Mutating a minibinder against a Eubacteriales N-acetyltransferase

The target was an N-acetyltransferase from Eubacteriales.

Target sequence: MVEVMMDWKTDLVSLRAVRSSDFLEYFNNGEAIDTEAQRSGDRMKSPIGEDMVKKRVEDLSNQIPGEEDNFYIIEDIFLNPVGNINTHSCSRTDGTFEYGLGIRKKHRGLGYASDAVRLVLDFYFNELNYQKCNVKIYSYNTESINLHLKLGFVEEGRIRRSFFGKGAYHDIICMGLLREEFERIILKSFE

Starting binder sequence: MDEEELYASLSPNGQLAFLASLWIEEGDKEAKEEADKLAKKMSGTDLEFDEFTKRRRNDDGFL

In silico complex, binder last:
């Protein structure tokens, strides 16, 4: 039975689970697996086999939704896949979670990332009762750092030389958002 | 609701995204022209869609 996702959308985007057709429509075009949307153009990776990608998409499409790691496709209002957001490193004991996200390069600058993040934060904080979200951002990724500052995240630390890309070592910026901080931001930005 | 009614109900950001999707996914040149006009209106400058969205990527970061 297909769920109606009325609570999983904004004026800009909707989130949904992965389905097998996403292999051709999203993952196999290179943007979700190759460097530009998912891993940054600063790090080159070995080519990966199409069968590996197809197997991964099949596994994701069969994933049972849970209270820990989940993988969502971000769609625009016409239901075109424009990105993904996935939670990881979830701890029910500590009430903490992290996420990774990527917006396809040609779809950036339209507000999709911030809306997708708000939807995931709302679900994990208010429906799943997590108390804190942590994110790790490569130090050269000023766009993501600025996005998260605007979302109310607070810088909590800097891990020196923990990422190698473009022939150099870079730091990781650690940022966090408490549930109480998110609730205050929602009240202030209610429109 | 038809597409014209949906479009009219959207905020400026929503309208820009609507036009962007038609341009990016379908090559709709009329949508591109309207996106260029809307970008200029939203910024108060001569910036067209491509440059306007490029400058806004802080709202569309990635991890």
């Amino acid at each position: 039975m297909v769920e109606v996702m009325m609570d999983w959308k904004t004026d800009l985007v909707s989130l949904r689970a992965v389905r097998s057709s996403d292999f051709l429509e999203y993952f196999n075009n290179g943007e979700a697996i190759d460097t530009e949307a998912q891993r940054s153009g600063d790090r080159m990776k070995s080519p990966i086999g199409e069968d590996m990608v197809k197997k991964r998409v099949e596994d994701l499409s069969n994933q049972i939704p849970g209270e820990e790691d989940n993988f969502y496709i971000i769609e625009d209002i016409f239901l075109n896949p424009v990105g993904n957001i996935n939670t990881h490193s979830c701890s029910r004991t500590d009430g903490t979670f992290e996420y990774g996200l990527g917006i396809r390069k040609k779809h950036r600058g339209l507000g999709y990332a911030s809306d997708a993040v708000r939807l995931v934060l709302d679900f994990y904080f208010n429906e799943l009762n997590y108390q804190k979200c942590n994110v790790k951002i490569y130090s050269y990724n000023t766009e993501s750092i600025n996005l998260h500052l605007k979302l109310g995240f607070v810088e909590e630390g800097r891990i020196r030389r923990s990422f190698f890309g473009k022939g150099a070592y870079h730091d990781i910026i650690c940022m966090g958002l408490l549930r109480e901080e998110f609730e205050r931001i929602i009240l202030k930005s209610f429109e | 609701m038809d597409e014209e009614e949906l479009y009219a109900s959207l905020s400026p950001n929503g309208q820009l995204a609507f036009l962007a999707s038609l341009w990016i996914e379908e090559g709709d040149k009329e949508a591109k022209e309207e996106a260029d006009k809307l970008a200029k209106k939203m910024s108060g400058t001569d910036l067209e869609f491509d440059e306007f969205t490029k400058r806004r990527r802080n709202d569309d970061g990635f991890l």

All structures and binding effects here were computed rather than measured, so they may be mistaken.

Round 1 made Phe18Leu in the binder's second helix, where the phenylalanine lay against the target's Ile77 and Phe78. The mutant was expected to be a weaker binder, so the starting design remained the template, meaning the best design so far and the basis for the next mutation. Leucine reached both target residues, but probably covered this hydrophobic loop less fully than a broad aromatic ring.

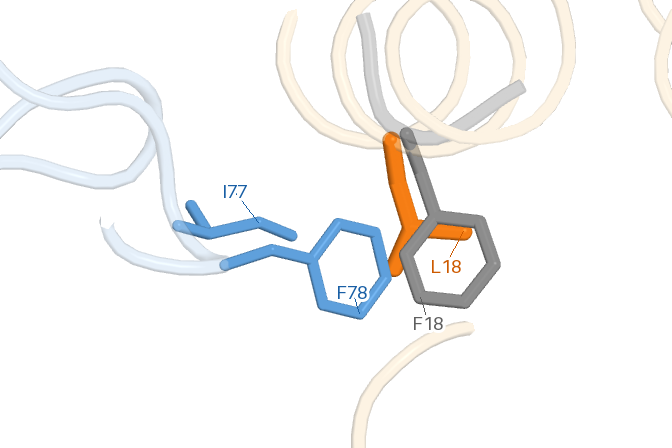
Phe18Leu, with the old side chain in gray, the new one in orange and the target's Ile77 and Phe78 in blue. Dashes in these pictures mark polar contacts in a single prediction; the text goes by what most predictions agree on, which may be fewer bonds.

Round 2 tried Ala17Gly in the same helix, removing a methyl group that rested on the target's Tyr112. A weaker binder was expected, and the mutation was dropped. Glycine only grazed the target's Leu12 and Tyr112, although binder Ser11 gained hydrogen bonding to target Asp11. The lost packing, perhaps together with glycine's tendency to loosen helices, seemed to outweigh that gain.

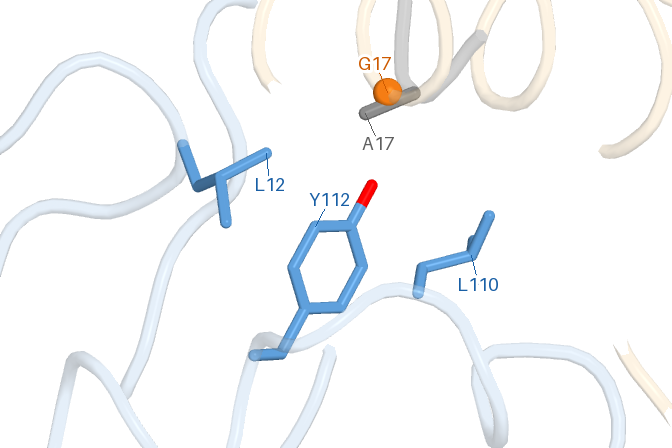
Ala17Gly beside the target's Leu12, Leu110 and Tyr112.

Round 3 reversed a charge in the second helix with Glu25Lys. The glutamate had leaned on target Asn80 and hydrogen-bonded to target His107. This variant was expected to be a much weaker binder than the template and was set aside. It could not be placed reliably on the target, so its contacts were unknown. One possibility was that a long, positive side chain sat poorly near the target's Arg104 and Lys106.

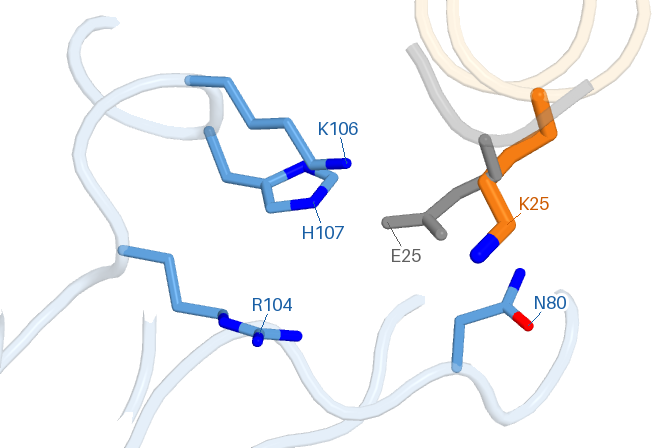
Glu25Lys with the target's Asn80, Arg104, Lys106 and His107.

Round 4 reversed a charge in the first helix with Glu3Lys, at a position that only brushed the target's Phe78. The result was expected to be a stronger binder and became the template. Lysine made the same marginal contact, so the contacts did not explain the gain. It may have eased repulsion within the binder's acidic N-terminal stretch.

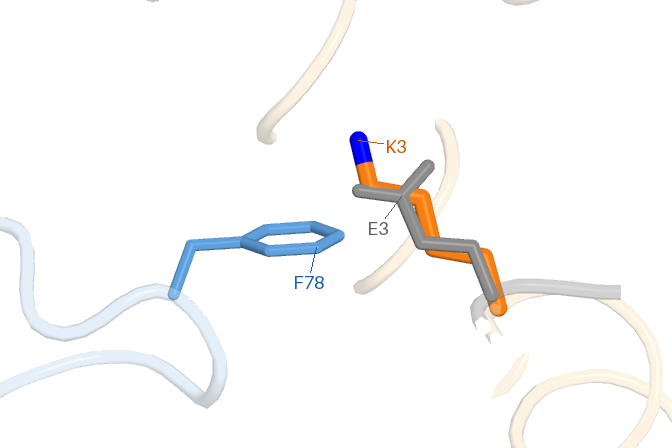
Glu3Lys near the target's Phe78.

Round 5 repeated Phe18Leu on the new template, where the ring rested on target Phe78. Once again the mutant was expected to be a weaker binder, and Phe18 stayed. Leucine touched the target's Ile77 as well as Phe78, which suggested that reaching another neighbor was worth less than the fit between aromatic rings.

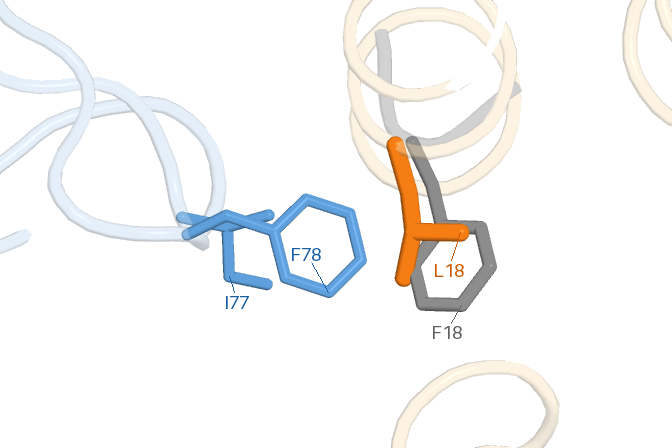
Phe18Leu alongside the target's Ile77 and Phe78.

Round 6 moved to the fourth helix with Thr53Ser. The threonine had been in light contact with the target's Arg108, Gly109 and Leu110. The expectation was a weaker binder, leaving the template unchanged. Serine still skimmed Arg108 and Gly109 but no longer reached Leu110, so threonine's methyl group probably helped fill the space beside this target loop.

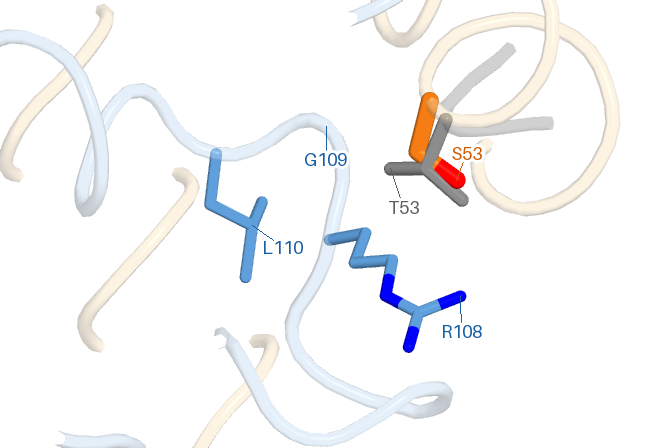
Thr53Ser next to the target's Arg108, Gly109 and Leu110.

Round 7 introduced Glu25Ser, replacing the glutamate that lay against the target's Asn80 and His107 and hydrogen-bonded to the latter. This design was expected to be a stronger binder and took over as the template, now carrying Lys3 and Ser25. The serine hydrogen-bonded to target Asn80, and the binder shifted. Its Asn13 and Arg56 gained hydrogen bonds to the backbone of target Leu110 and Gly109, respectively, while its Phe62 settled against Leu110. A small, neutral side chain may have allowed a seating that neither glutamate nor lysine favored, with some of the benefit arising far from the mutation.

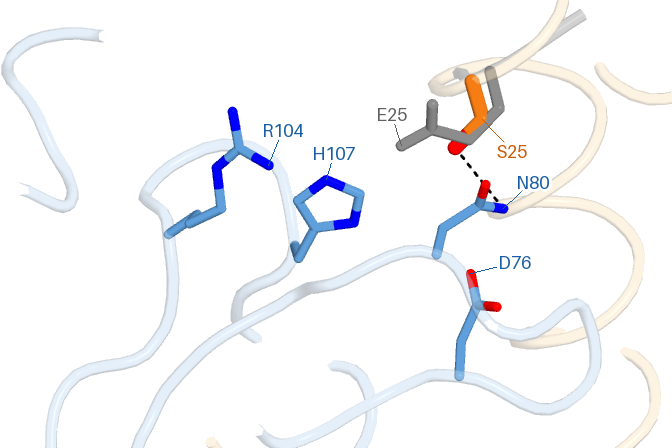
Glu25Ser among the target's Asp76, Asn80, Arg104 and His107.

Round 8 tested Thr53Asn, where the threonine now sat against target Gly109. A far weaker binder was expected, and threonine was retained. No dependable bound arrangement emerged. Taken with the serine result, this hinted at a close fit in which serine was too small and asparagine's amide too bulky or polar.

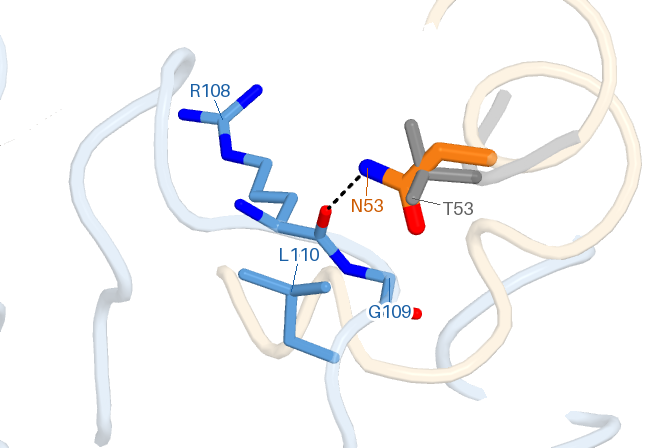
Thr53Asn with the target's Arg108, Gly109 and Leu110.

Round 9 made Leu6Met in the first helix, where leucine had only a glancing contact with target Ile77. The mutant was expected to be a much weaker binder and was not kept. Its position on the target was uncertain, and so slight an original contact did not explain the size of the loss. Leucine may have helped hold the binder's own helices together in a way that flexible methionine could not.

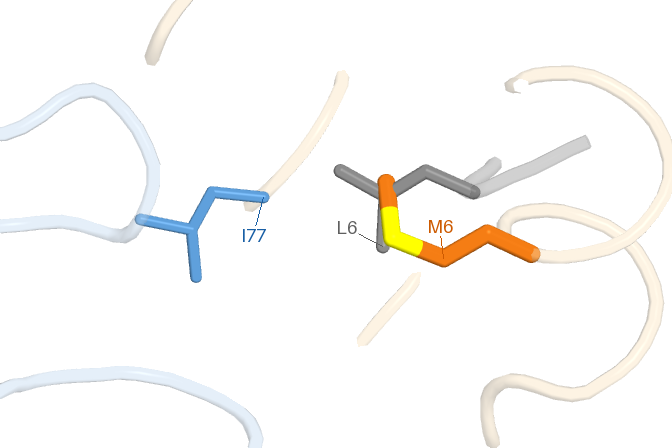
Leu6Met near the target's Ile77.

Round 10 tried Ser25Asp, changing the serine that hydrogen-bonded to target Asn80. Compared with the template, this was expected to be a far weaker binder, so Ser25 stayed. Aspartate kept the bond to Asn80 but put a negative charge close to target Asp76, and the binder moved. Its Asn13 and Ser21 lost their hydrogen bonds to the target's Leu110 backbone and Asn80, respectively. New contacts from binder Arg56 and Asp60 to target Gly109, and from binder Phe62 to target Asn141, apparently did not compensate. Charge repulsion was a likely cause, consistent with neutral serine outdoing every charged residue tried here.

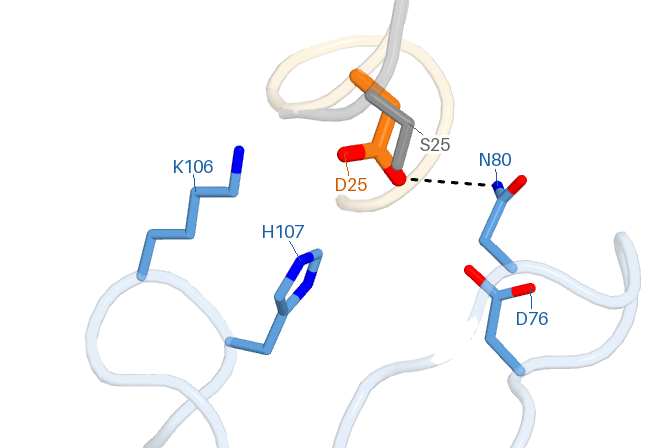
Ser25Asp among the target's Asp76, Asn80, Lys106 and His107.

Round 11 placed Phe62His in the binder's C-terminal tail, whose phenyl ring had covered the target's Gly109, Leu110 and Gly111. The histidine version was expected to be a weaker binder and was discarded. In a shifted arrangement, His62 instead made a backbone hydrogen bond to target Asn141. Binder Arg56 came to rest on target Gly109, while binder Leu63 left target Glu143. The smaller, more polar ring was probably a poorer cover for Leu110 and its flanking glycines.

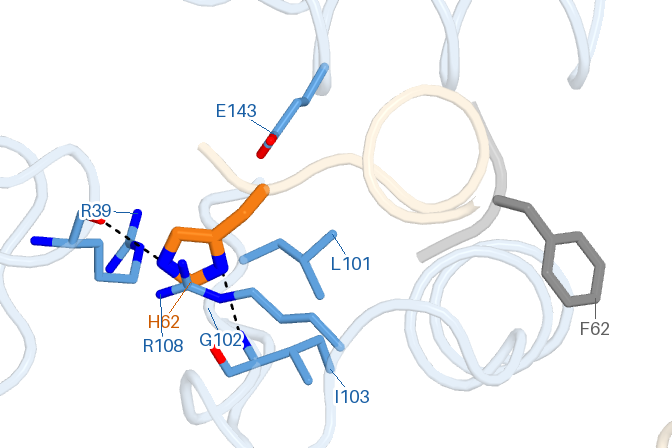
Phe62His, with the old binder laid onto the new pose, and target residues including Arg39, Ile103, Arg108 and Glu143.

Round 12 made Leu10Ala in the loop after the binder's first helix, where leucine lightly touched the target's Asp11 and Ile77. This was expected to give a much weaker binder, and the template stood. The variant had no trustworthy placement on the target. Leucine's faint contacts did not account for that, though its bulk may have supported the binder's own loop.

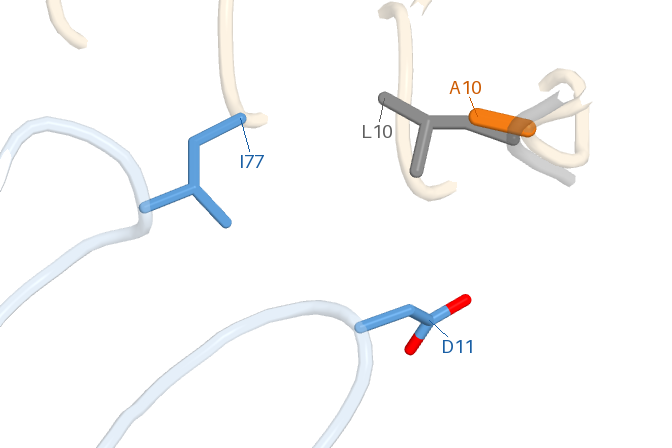
Leu10Ala, laid onto the earlier design's pose, with the target's Asp11 and Ile77.

Round 13 changed the binder's C-terminal residue with Leu63Met. Leucine had nestled against the target's Arg108, Glu143 and Leu147, with its backbone hydrogen-bonded to that of target Gly109, Gly111 and Tyr112. A weaker binder was expected, so leucine remained. The binder repositioned, and methionine lay against the target's Tyr99 and His148 instead. Binder Arg56 lost its hydrogen bond to target Gly109, binder Phe62 came off that glycine, and binder Arg57 lost its salt bridge to target Glu143. Leucine's branched shape likely anchored the tail better.

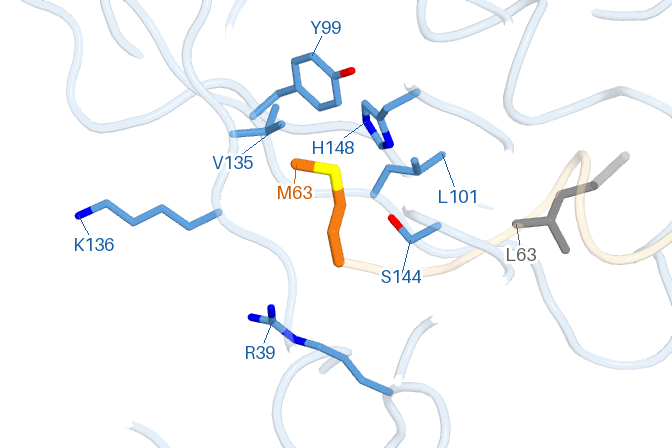
Leu63Met, with the old binder laid onto the new pose, and target residues including Tyr99, Leu101 and His148.

Round 14 tried Leu10Phe, at the loop leucine that just reached the target's Asp11 and Ile77. The variant was expected to be a far weaker binder and was left behind. Phenylalanine pressed against Ile77, but the binder shifted. Its Ser21 traded a hydrogen bond to target Asn80 for one to target Tyr112, and its Asn13 and Arg56 lost their bonds to the target backbone. Since alanine had also fared badly, this position seemed to need something of leucine's size and shape.

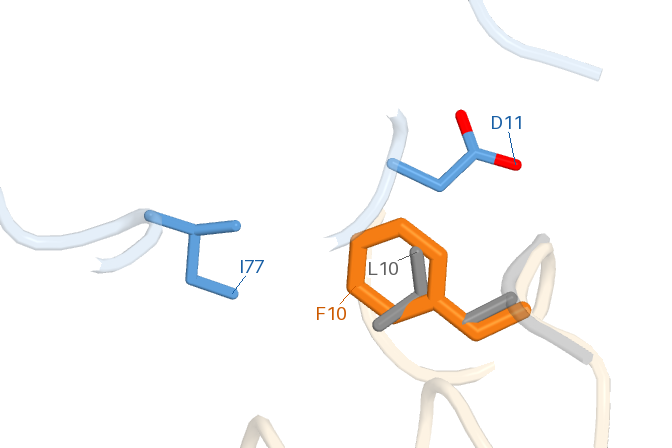
Leu10Phe beside the target's Asp11 and Ile77.

Round 15 made Arg57Ile in the fourth helix. The arginine had lain against target Glu143 and formed a salt bridge with it, while also sitting near the positive charge of target Arg108. The mutant was expected to be a stronger binder and became the template. Isoleucine fitted against the target's Arg108, Gly109 and Glu143, and binder Leu6 and Leu10 closed onto target Ile77. Relief from repulsion, along with the added packing, plausibly outweighed the lost salt bridge.

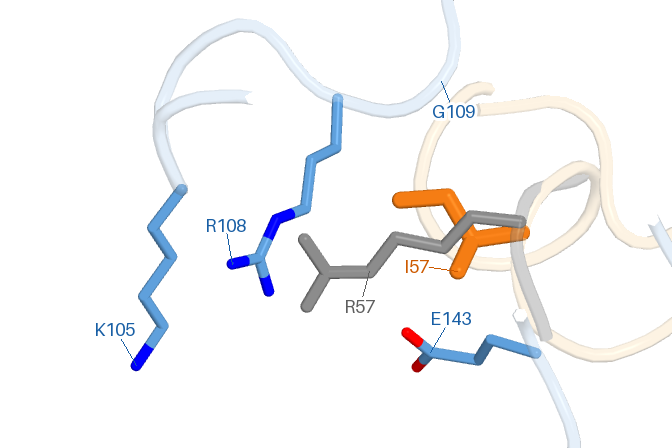
Arg57Ile with the target's Lys105, Arg108, Gly109 and Glu143.

The best design overall carried Glu3Lys, Glu25Ser and Arg57Ile. It was expected to be a much stronger binder than the starting design, and its interface was predicted with confidence.

Final binder sequence: MDKEELYASLSPNGQLAFLASLWISEGDKEAKEEADKLAKKMSGTDLEFDEFTKRRINDDGFL

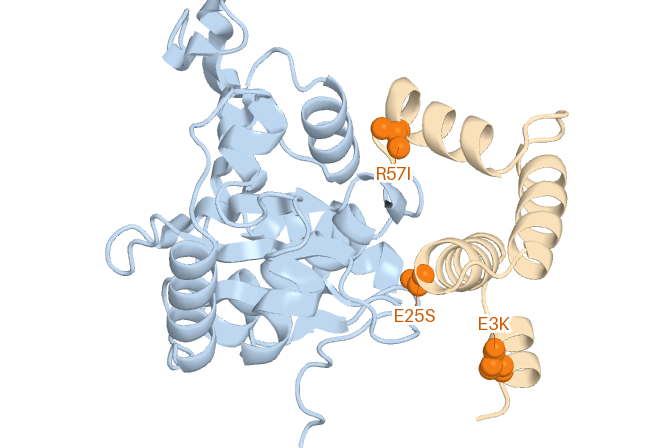
The final complex, with the target in pale blue, the binder in pale orange and the side chains from Glu3Lys, Glu25Ser and Arg57Ile as orange spheres.

The predictions favored hydrophobic cover over two target loops. At the first, binder Leu6 and Leu10 met target Ile77, and binder Phe18 and Leu22 met target Phe78. At the second, binder Leu16, Ala20, Phe49 and Phe62 gathered around target Leu110, with binder Ala17 on Tyr112 and binder Thr53 on Gly109. Binder Ile57 and Leu63 both lay against the target's Arg108 and Glu143. Hydrogen bonds ran from binder Asn13 and Arg56 to the second loop's backbone, from binder Ser21 to target Asp76 and Asn80, and from binder Ser25 to Asn80.

Among the binder positions tested, the predictions preferred phenylalanine at 18 and 62, leucine at 6, 10 and 63, alanine at 17 and threonine at 53. They also favored a small, neutral polar residue at 25, a branched hydrophobic one at 57 and, for unclear reasons, lysine at 3. They argued against putting like charges beside the target's Asp76 or Arg108, trimming the side chains that covered its loops, or assuming that a conservative swap such as leucine to methionine would be harmless.